Sequential replacements in an 80-residue minibinder against a DUF4325 domain-containing protein from Weissella

The target of this section is a DUF4325 domain-containing protein from Weissella, and the binder is a single chain of 80 residues. The structures and binding outcomes described here are all computed from modelled complexes of the two proteins; none is measured.

Target sequence: METQKINISKKIDGKIAVTSDDAQIIFNIISKNIQKSIISELDFSDIETLTTSFLNEAIGNLYKVADGKTISELVKVDTQKINIPQYKTILKVIENARDKNGEY

Starting binder: QDEKIPLKDVNFSKLFEEDDAALPLFVELYIKKSAKIKGKEEYTIKELKRLYKKAKKLYKVFLEDEDFDEETLNKEIEKN

Predicted starting complex, target first:
């Protein structure tokens, strides 16, 4: 199965992951990869500011267009360079998005 | 079934397919940290399932307890 490593900082051209426009860039990349059955491995290592608003739009909103099983199989997070507070925040966003949207 | 698999080759969501949200991501973090602490790079399926059970018990506390930091996670891994 093919994997694409996605450096968030490079894709949004910055270290501040907060805006809706930047979140949409990431959402679109992941959505296209889901359609192609490509694993998106997200790399947050160069991100200095990461908000729940950004994560909800970039990742949480995936639950509006794909089921939870598909997302769990095709969306991964690089664990080598991520700090625990960021990782916990990402997991909370994913859990909350699944719970709020239900399974489709 | 005693064959060891390099940890980097494990697909955690497929290995534990009954769970579909962020749990496999947490299990991956737990197992990879256990591997680093213990200096182990290969696992059998039986060992991975045992570690999955241990990680699953910690998942809710990890998410919900704001004081659950990296030191706490390492302590839980060392208890094994």
């Amino acid at each position: 199965m093919e994997t694409q490593k996605i450096n968030i900082s490079k894709k949004i051209d910055g270290k501040i992951a907060v805006t809706s426009d930047d979140a949409q860039i990431i959402f679109n990349i992941i959505s296209k990869n889901i359609q192609k059955s490509i694993i998106s491995e997200l790399d947050f290592s160069d991100i200095e500011t990461l908000t729940t608003s950004f994560l909800n739009e970039a990742i949480g909103n995936l639950y509006k267009v794909a089921d939870g099983k598909t997302i769990s199989e095709l969306v991964k997070v690089d664990t080598q360079k991520i700090n625990i507070p960021q990782y916990k925040t990402i997991l909370k966003v994913i859990e909350n998005a699944r719970d709020k949207n239900g399974e489709y | 079934q005693d064959e060891k698999i390099p940890l980097k080759d494990v697909n955690f969501s497929k290995l534990f397919e009954e769970d579909d949200a962020a749990l496999p991501l947490f299990v991956e973090l737990y197992i990879k940290k256990s591997a680093k602490i213990k200096g182990k790079e290969e696992y059998t399926i039986k060992e991975l399932k045992r570690l999955y059970k241990k990680a699953k018990k910690l998942y809710k506390v990890f998410l919900e307890d704001e004081d659950f930091d990296e030191e706490t996670l390492n302590k839980e891994i060392e208890k094994n």

The starting design lies mainly against target helix residues between Ile84 and Arg98, and also reaches the target's Ser72 and Lys76. From binder helix 2, Ala22, Leu25 and Leu29 pack on the target's Leu91, Ile94, Lys76 and Tyr87. From binder helix 3, Tyr59 hydrogen-bonds to Glu95, while Phe62 and Leu63 cover Ile84, Lys88 and Leu91. Binder Asp20 forms a salt bridge with Arg98, and binder Ser13 hydrogen-bonds to the backbone of Ser72. The backbones of binder residues 25, 62, 63, 65 and 68 add hydrogen bonds to Tyr87, Lys88 and Lys92. In each trial below, replacements are made in the current best design, called the parent.

The first trial combines Tyr59Gln and Glu70Gly. In the parent, Tyr59 packs on and hydrogen-bonds to the target's Glu95, and Glu70, on helix 4, rests against Ile84. The doubly replaced binder is predicted to grip the target far less tightly, and the parent stands. The model no longer places either new residue reliably, so no contacts can be compared. Glycine has no side chain to set against Ile84, which may contribute, but the two replacements are not separated.

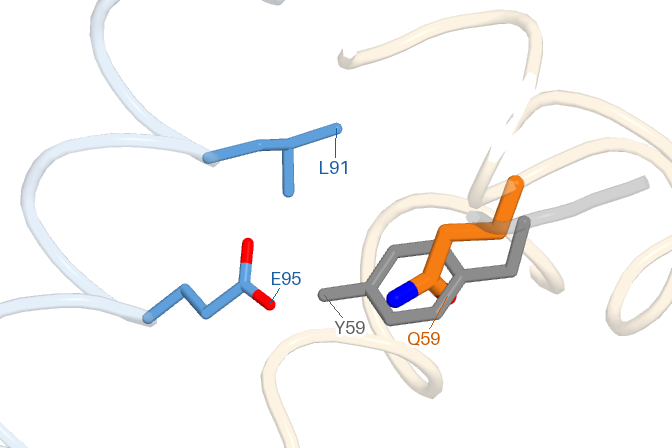
Close-up of Tyr59Gln in the binder, with the old side chain in gray, the new one in orange, and the target's Leu91 and Glu95 in blue. Dashes in these pictures mark polar contacts in a single prediction; the discussion ignores those that don't recur across predictions.

The second trial introduces Ala21Pro, Lys32Arg and Phe62Pro. Ala21 sits close to the target's Tyr63, Ser72 and Ile94, Lys32 lies near Thr79, and Phe62 packs on Ile84 and Lys88 while its backbone bonds to Lys88. The triple substitution is predicted to reduce affinity for the target severely, and the parent is retained. Arg32 gains a hydrogen bond to Thr79, and Pro21 packs on Tyr63, Ile94 and Arg98. However, the backbone bonds from positions 25 and 62 disappear, as does the packing of Leu25 on Leu91. Proline tends to disrupt helices, and two prolines within helices plausibly account for much of this.

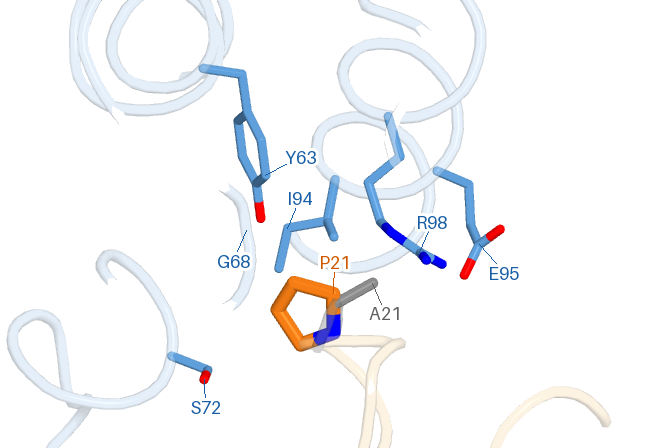
Close-up of Ala21Pro in the binder, with the target's Tyr63, Gly68, Ser72, Ile94, Glu95 and Arg98.

The third trial makes Pro6Glu, Glu41Thr and Lys57Gly, at two loop positions and one in helix 3. None of the three original residues holds a steady contact with the target. With these replacements, the association of this binder with the target seems, by prediction, to improve, and the triple variant becomes the parent. The new residues do not touch the target either. The only listed gain is packing of the binder's Phe62 on Leu91, so the contacts do not really explain the result.

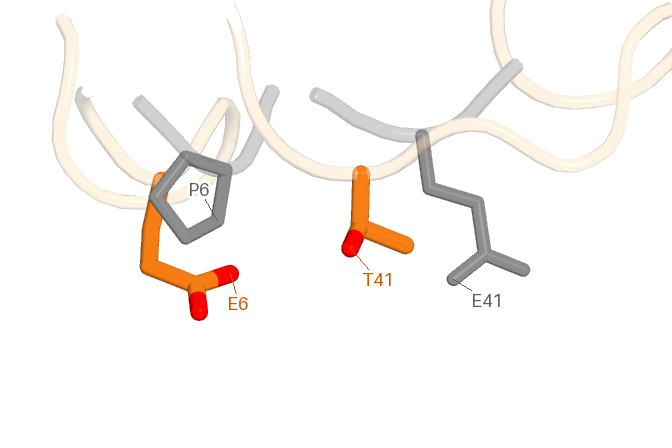
Close-up of Pro6Glu and Glu41Thr in the binder, with no target residue near enough to be drawn.

The fourth trial applies Phe12Trp, Glu28Asn and Lys36Gly. Phe12 makes no steady target contact, Glu28 lies near Lys76, Val77 and Thr79, and Lys36 hydrogen-bonds to the target's Gln80. From what the model says, this combination likely diminishes binding, and the parent is unchanged. Gly36 cannot replace the lost side-chain bond to Gln80, which is one possible reason. Asn28 stays near Val77 and Thr79 but leaves Lys76, while the binder's Phe62 exchanges Leu91 for Tyr87.

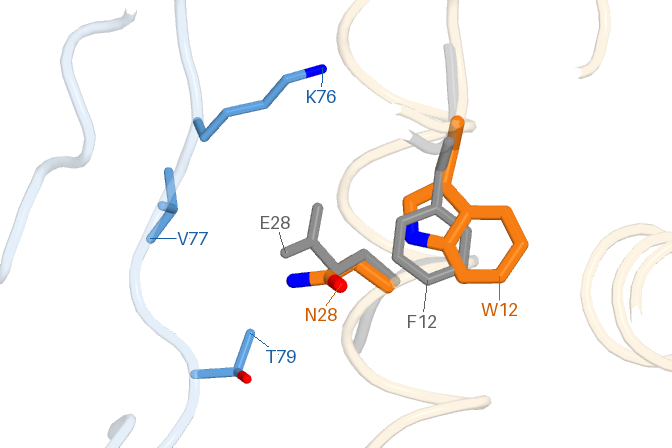
Close-up of Glu28Asn and Phe12Trp in the binder, with the target's Lys76, Val77 and Thr79.

The fifth trial pairs Ser13Ala with Lys32Tyr. In this parent Ser13 packs on the target's Ser72, and Lys32 lies near Thr79 and Gln80. The modified binder is predicted to grip the target just as tightly, so the parent is kept. Ala13 packs on both Ser72 and Glu73, and Tyr32 stays near Thr79. A small side chain without a hydroxyl appears sufficient at position 13, at least in this company.

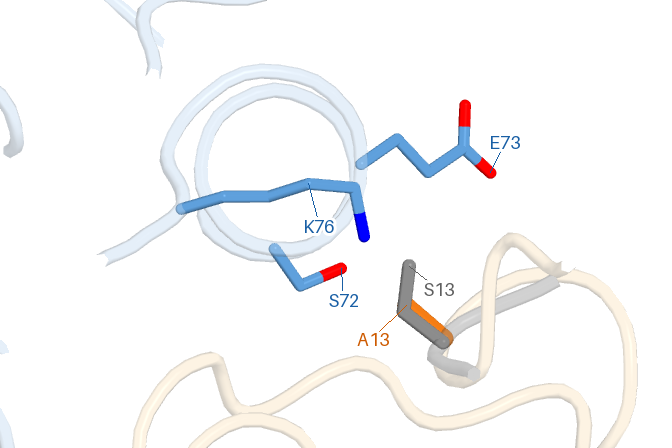
Close-up of Ser13Ala in the binder, with the target's Ser72, Glu73 and Lys76.

The sixth trial combines Phe12Leu, Glu28Asn and Glu70Gln. Phe12 is again free of the target, Glu28 sits near Lys76, Val77 and Thr79, and Glu70 packs on Ile84. The triple substitution is predicted to be neutral with respect to affinity for the target, and the parent remains. Gln70 keeps the packing on Ile84, which suggests that this contact does not depend on a negative charge. Asn28 again loses its proximity to Lys76.

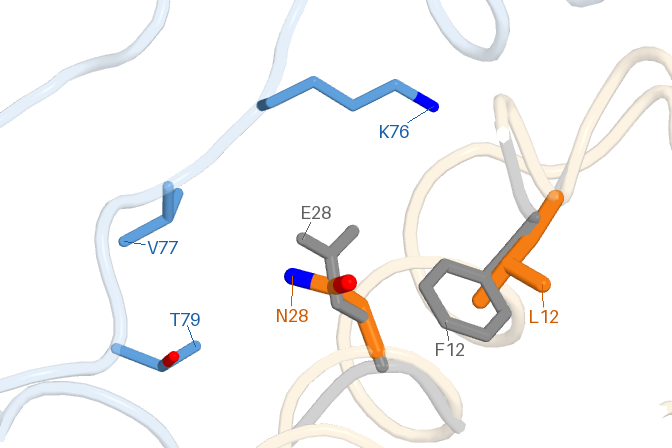
Close-up of Glu28Asn and Phe12Leu in the binder, with the target's Lys76, Val77 and Thr79.

The seventh trial introduces Glu18Trp and Leu63Tyr. Glu18 lies near the target's Ser72, whereas Leu63 packs on Leu91 and Lys92 and bonds to Lys92 through its backbone. With this pair, the predicted association with the target seems to deteriorate sharply, and the parent stands. Tyr63 still packs on Leu91 and Lys92 and adds Glu95, but the backbone bond is gone, and the binder's Lys14 loses Glu73. The larger, more polar ring probably fits less well than leucine, although Glu18Trp may share the blame.

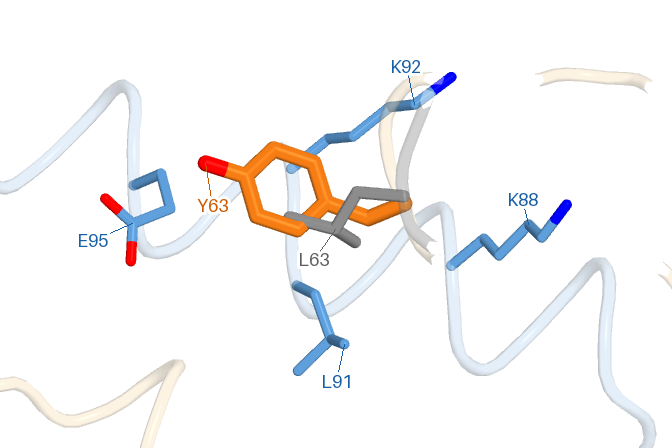
Close-up of Leu63Tyr in the binder, with the target's Lys88, Leu91, Lys92 and Glu95.

The eighth trial makes Ala22Ser and Asp69Met. Ala22 packs on the target's Ile94 and Glu95, and Asp69 lies near Ile84. From what the model says, the pair likely diminishes binding, and it is not carried forward. Ser22 hydrogen-bonds to Glu95 and Arg98 but no longer packs on Ile94; Met69 lies near Ile84 and Pro85. The new polar bonds may not repay the lost nonpolar contact, though the contribution of Asp69Met remains unknown.

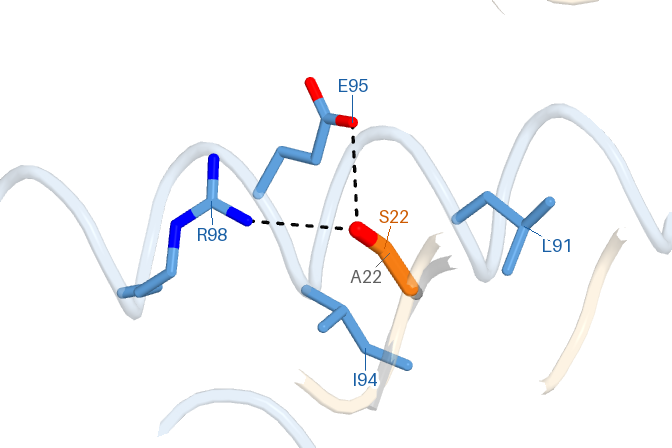
Close-up of Ala22Ser in the binder, with the target's Leu91, Ile94, Glu95 and Arg98.

The ninth trial enlarges two helix 2 residues through Leu25Trp and Leu29Phe. Leu25 packs on the target's Tyr87 and Leu91 and bonds to Tyr87 through its backbone, while Leu29 packs on Thr79 and Tyr87. The doubly enlarged binder is predicted to grip the target less tightly, and the parent is retained. This happens despite new contacts: Trp25 reaches Val75, Val77 and Ile94, with a side-chain bond to the backbone of Val75, and Phe29 adds Ile84. The extra bulk may strain the fit elsewhere, as the binder's Lys14 loses Glu73.

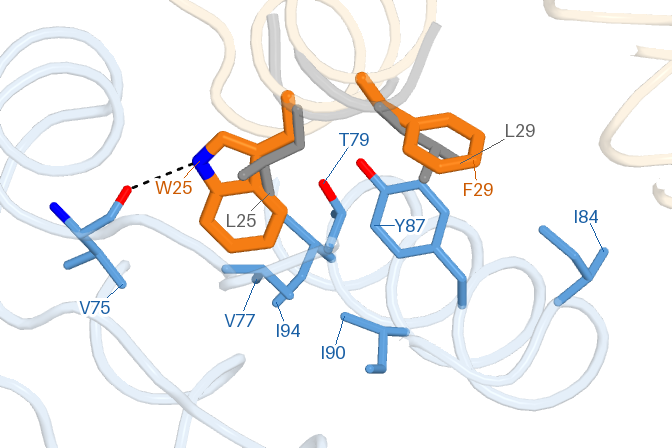
Close-up of Leu25Trp and Leu29Phe in the binder, with the target's Val75, Val77, Thr79, Ile84, Tyr87, Ile90 and Ile94.

The tenth trial repeats Leu25Trp and Leu29Phe and adds Asp9Glu, at a loop position without steady target contact. The two leucines have the same partners as before. The triple substitution is predicted to reduce affinity for the target, leaving the parent in place. Trp25 now also touches Ile90, yet Lys14 again leaves Glu73 and Glu70 leaves Ile84. The repeated pattern fits the idea that large rings gain local contact at the expense of the surrounding interface.

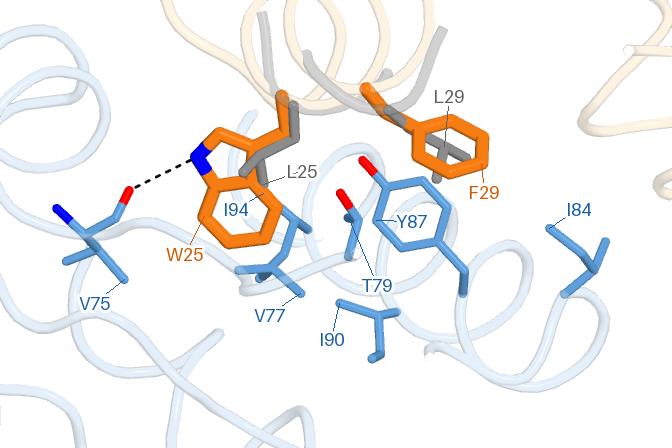
Close-up of Leu25Trp and Leu29Phe in the binder, beside the target's Val75, Val77, Thr79, Ile84, Tyr87, Ile90 and Ile94.

The eleventh trial brings in Lys14Trp, Asp20Tyr and Lys36Tyr. Lys14 packs on the target's Glu73, Asp20 forms a salt bridge with Arg98, and Lys36 hydrogen-bonds to Gln80. With these three, the predicted association with the target seems to deteriorate, and the parent stays. Trp14 and Tyr36 have no steady contact, and Tyr20 only skirts Glu95 and Arg98. Loss of charged side chains opposite Glu73 and Arg98 is a plausible cause, but the trial cannot rank the three changes.

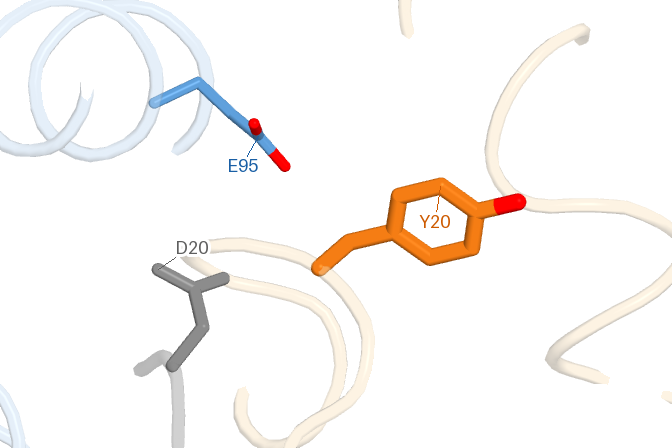
Close-up of Asp20Tyr, with the old binder laid onto the new pose and the target's Glu95 drawn.

The twelfth trial consists of Lys4Pro, Ser13Ala and Lys33Arg. Lys4 is clear of the target, Ser13 packs on Ser72, and Lys33 passes near Ile84. From what the model says, this set likely enhances binding, and it becomes the new parent. Ala13 packs on Ser72 and Glu73, as it does beside Lys32Tyr, and Arg33 hydrogen-bonds to the backbone of Thr79 and Ile82. Those new bonds may help, but no single replacement can be credited.

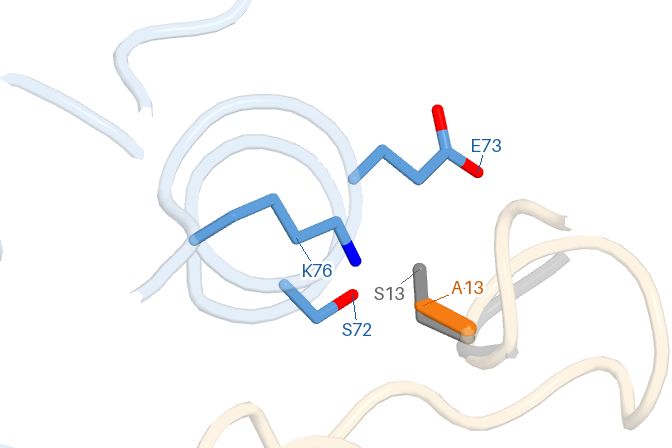
Close-up of Ser13Ala in the binder, shown with the target's Ser72, Glu73 and Lys76.

The thirteenth trial tests Asp19Asn, Tyr59Phe and Leu73Ile. Asp19 lies near the target's Gly68 and Lys69, Tyr59 packs on and hydrogen-bonds to Glu95, and Leu73 sits near Ile84. The altered binder is predicted to grip the target less tightly, so the parent is kept. Phe59 lacks the hydroxyl and loses the bond to Glu95, whereas Ile73 packs on Ile84 and Asn19 also approaches Arg98. Gains and losses are mixed, and the contacts do not show which change matters.

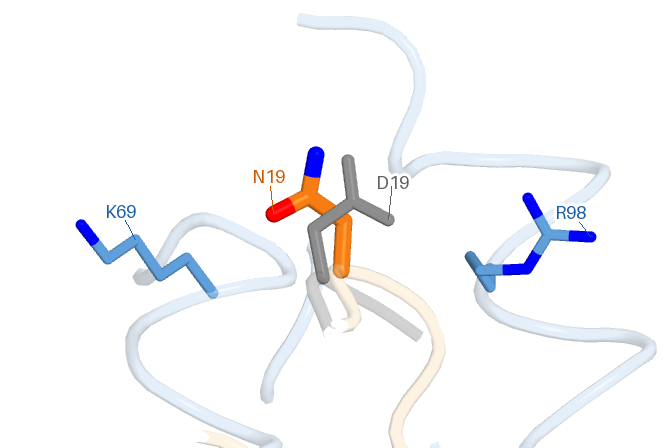
Close-up of Asp19Asn in the binder, with the target's Lys69 and Arg98.

The fourteenth trial makes Ala13Ser, Phe26Ala and Leu63Trp. Ala13 packs on the target's Ser72 and Glu73, Phe26 lies near Tyr87 and Leu91, and Leu63 packs on Leu91 with a backbone bond to Lys92. The triple substitution is predicted to reduce affinity for the target strongly, and the parent remains. Trp63 covers Lys88, Leu91 and Lys92 but, like Tyr63, lacks the backbone bond. The binder's Asn11 also loses its bonds to Lys76 and the backbone of Glu73. An oversized ring at position 63 is a likely contributor, not an isolated cause.

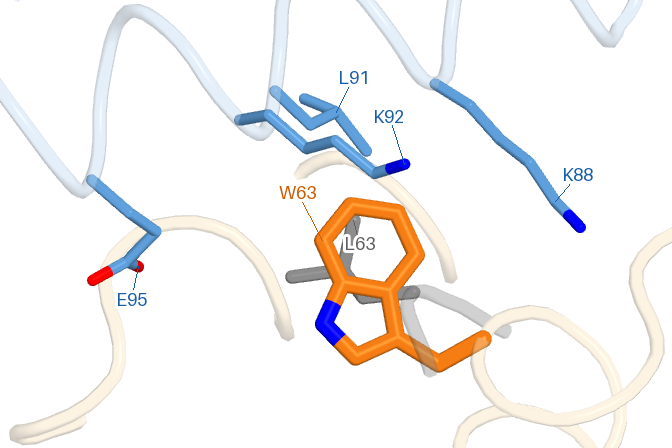
Close-up of Leu63Trp in the binder, with the target's Lys88, Leu91, Lys92 and Glu95.

The fifteenth trial combines Glu18Gln, Arg33Gln and Phe68Leu. Glu18 is near the target's Lys69 and Ser72, Arg33 bonds to the backbone of Thr79 and Ile82, and Phe68 bonds to Lys88 through its own backbone. With this trio, the predicted association with the target seems to deteriorate markedly, and the parent is unchanged. Gln18 and Gln33 make no steady contact, and Leu68 loses the backbone bond. The combined loss of anchoring is a reasonable explanation, without showing which position dominates.

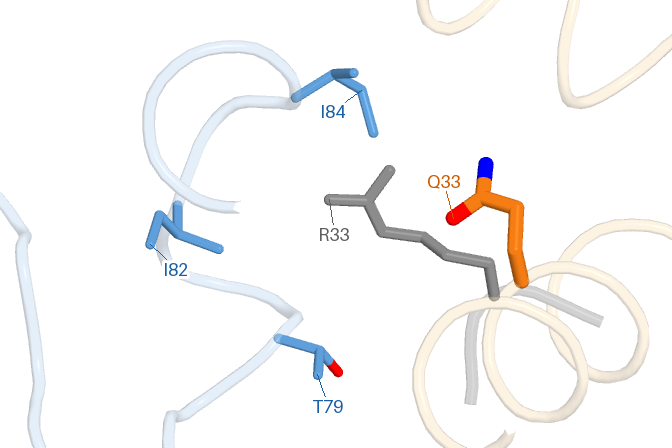
Close-up of Arg33Gln in the binder, with the target's Thr79, Ile82 and Ile84.

The sixteenth trial pairs Pro24Met with Glu70Gln. Pro24, in helix 2, has no steady target contact, and Glu70 packs on Ile84. From what the model says, the pair likely enhances binding, and it is carried forward as the parent. Met24 comes near Ser72, Gln70 keeps Ile84, and the binder's Ala22 now packs on Leu91 and Ile94. Arg33 loses its backbone-directed bonds, so the gain does not rest on them. Removing a proline from within helix 2 may help the helix settle, though the pair is not separated.

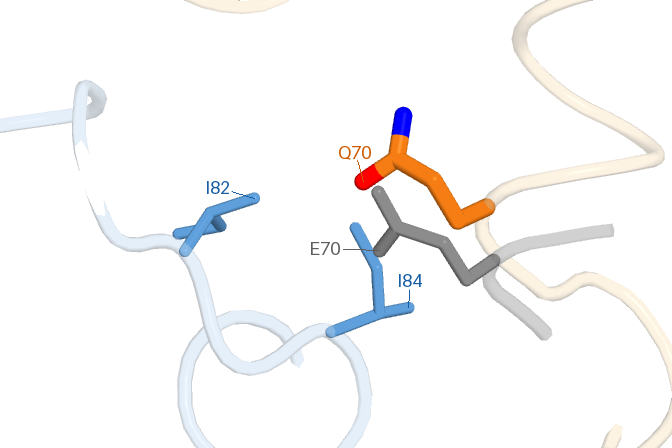
Close-up of Glu70Gln in the binder, with the target's Ile82 and Ile84.

The seventeenth trial applies Asp19Tyr, Glu28Asp and Tyr59Asn. Asp19 packs on the target's Gly68 and Lys69 and forms a salt bridge with Arg98, Glu28 lies near Lys76, and Tyr59 hydrogen-bonds to Glu95. The resulting binder is predicted to grip the target just as tightly, and the parent is retained. Tyr19 keeps Lys69 and gains a backbone bond to Ser72, while Asn59 touches nothing steadily. Arg33 recovers its bonds to the backbone of Thr79 and Ile82, which may offset the lost salt bridge and the lost bond to Glu95.

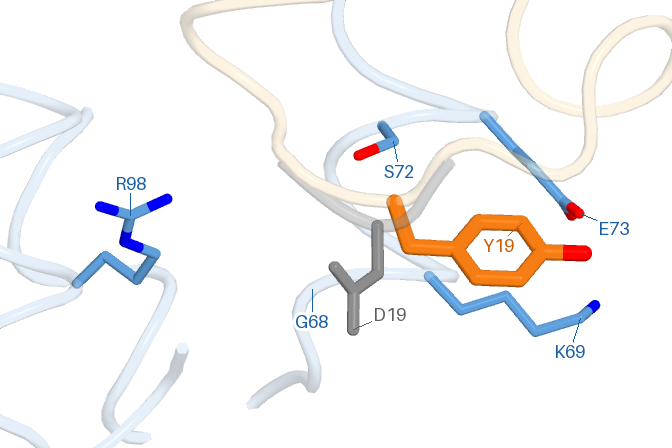
Close-up of Asp19Tyr in the binder, with the target's Gly68, Lys69, Ser72, Glu73 and Arg98.

The best design overall is therefore the parent set in the sixteenth trial. It carries Lys4Pro, Pro6Glu, Ser13Ala, Pro24Met, Lys33Arg, Glu41Thr, Lys57Gly and Glu70Gln, and its predicted binding is far better than that of the starting design.

Final binder: QDEPIELKDVNFAKLFEEDDAALMLFVELYIKRSAKIKGKTEYTIKELKRLYKKAKGLYKVFLEDEDFDQETLNKEIEKN

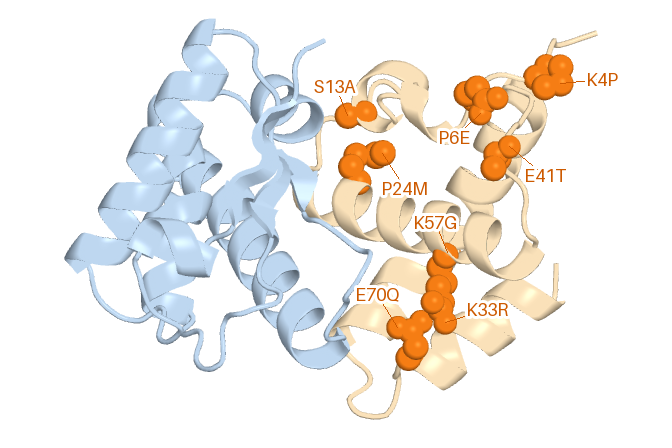
The whole final complex, with the target in pale blue, the binder in pale orange, and the side chains that differ from the start as orange spheres.

Taken together, the predictions favor a compact nonpolar core against the target's Ile84, Tyr87, Leu91 and Ile94. Binder positions 25, 29 and 63 are best left as leucine: larger rings accompany losses every time they are tried, although never alone. Position 22 suits alanine better than serine, with the same reservation. Phe62 should keep both its ring and its helical backbone, and proline is best avoided at positions 21 and 62. The backbone bonds to Tyr87, Lys88 and Lys92 deserve protection.

Around this core, the target's charges call for complementary partners. The predictions favor an acidic residue at position 20 facing Arg98 and lysine at position 14 beside Glu73, though these were only removed together. Asp19 also pairs with Arg98, but tyrosine is tolerated there in one combination. Position 13 accepts a small alanine against Ser72 and Glu73, and position 70 accepts glutamine over Ile84, whereas glycine there coincides with a large loss. Arginine at position 33 is a reasonable choice, but its bonds come and go between models. Tyr59 offers a bond to Glu95 that is not clearly essential, since asparagine appears in a neutral combination. The gains that accompany changes at positions 4, 6, 41 and 57, away from the target, remain unexplained by contacts and are the least safe to generalize.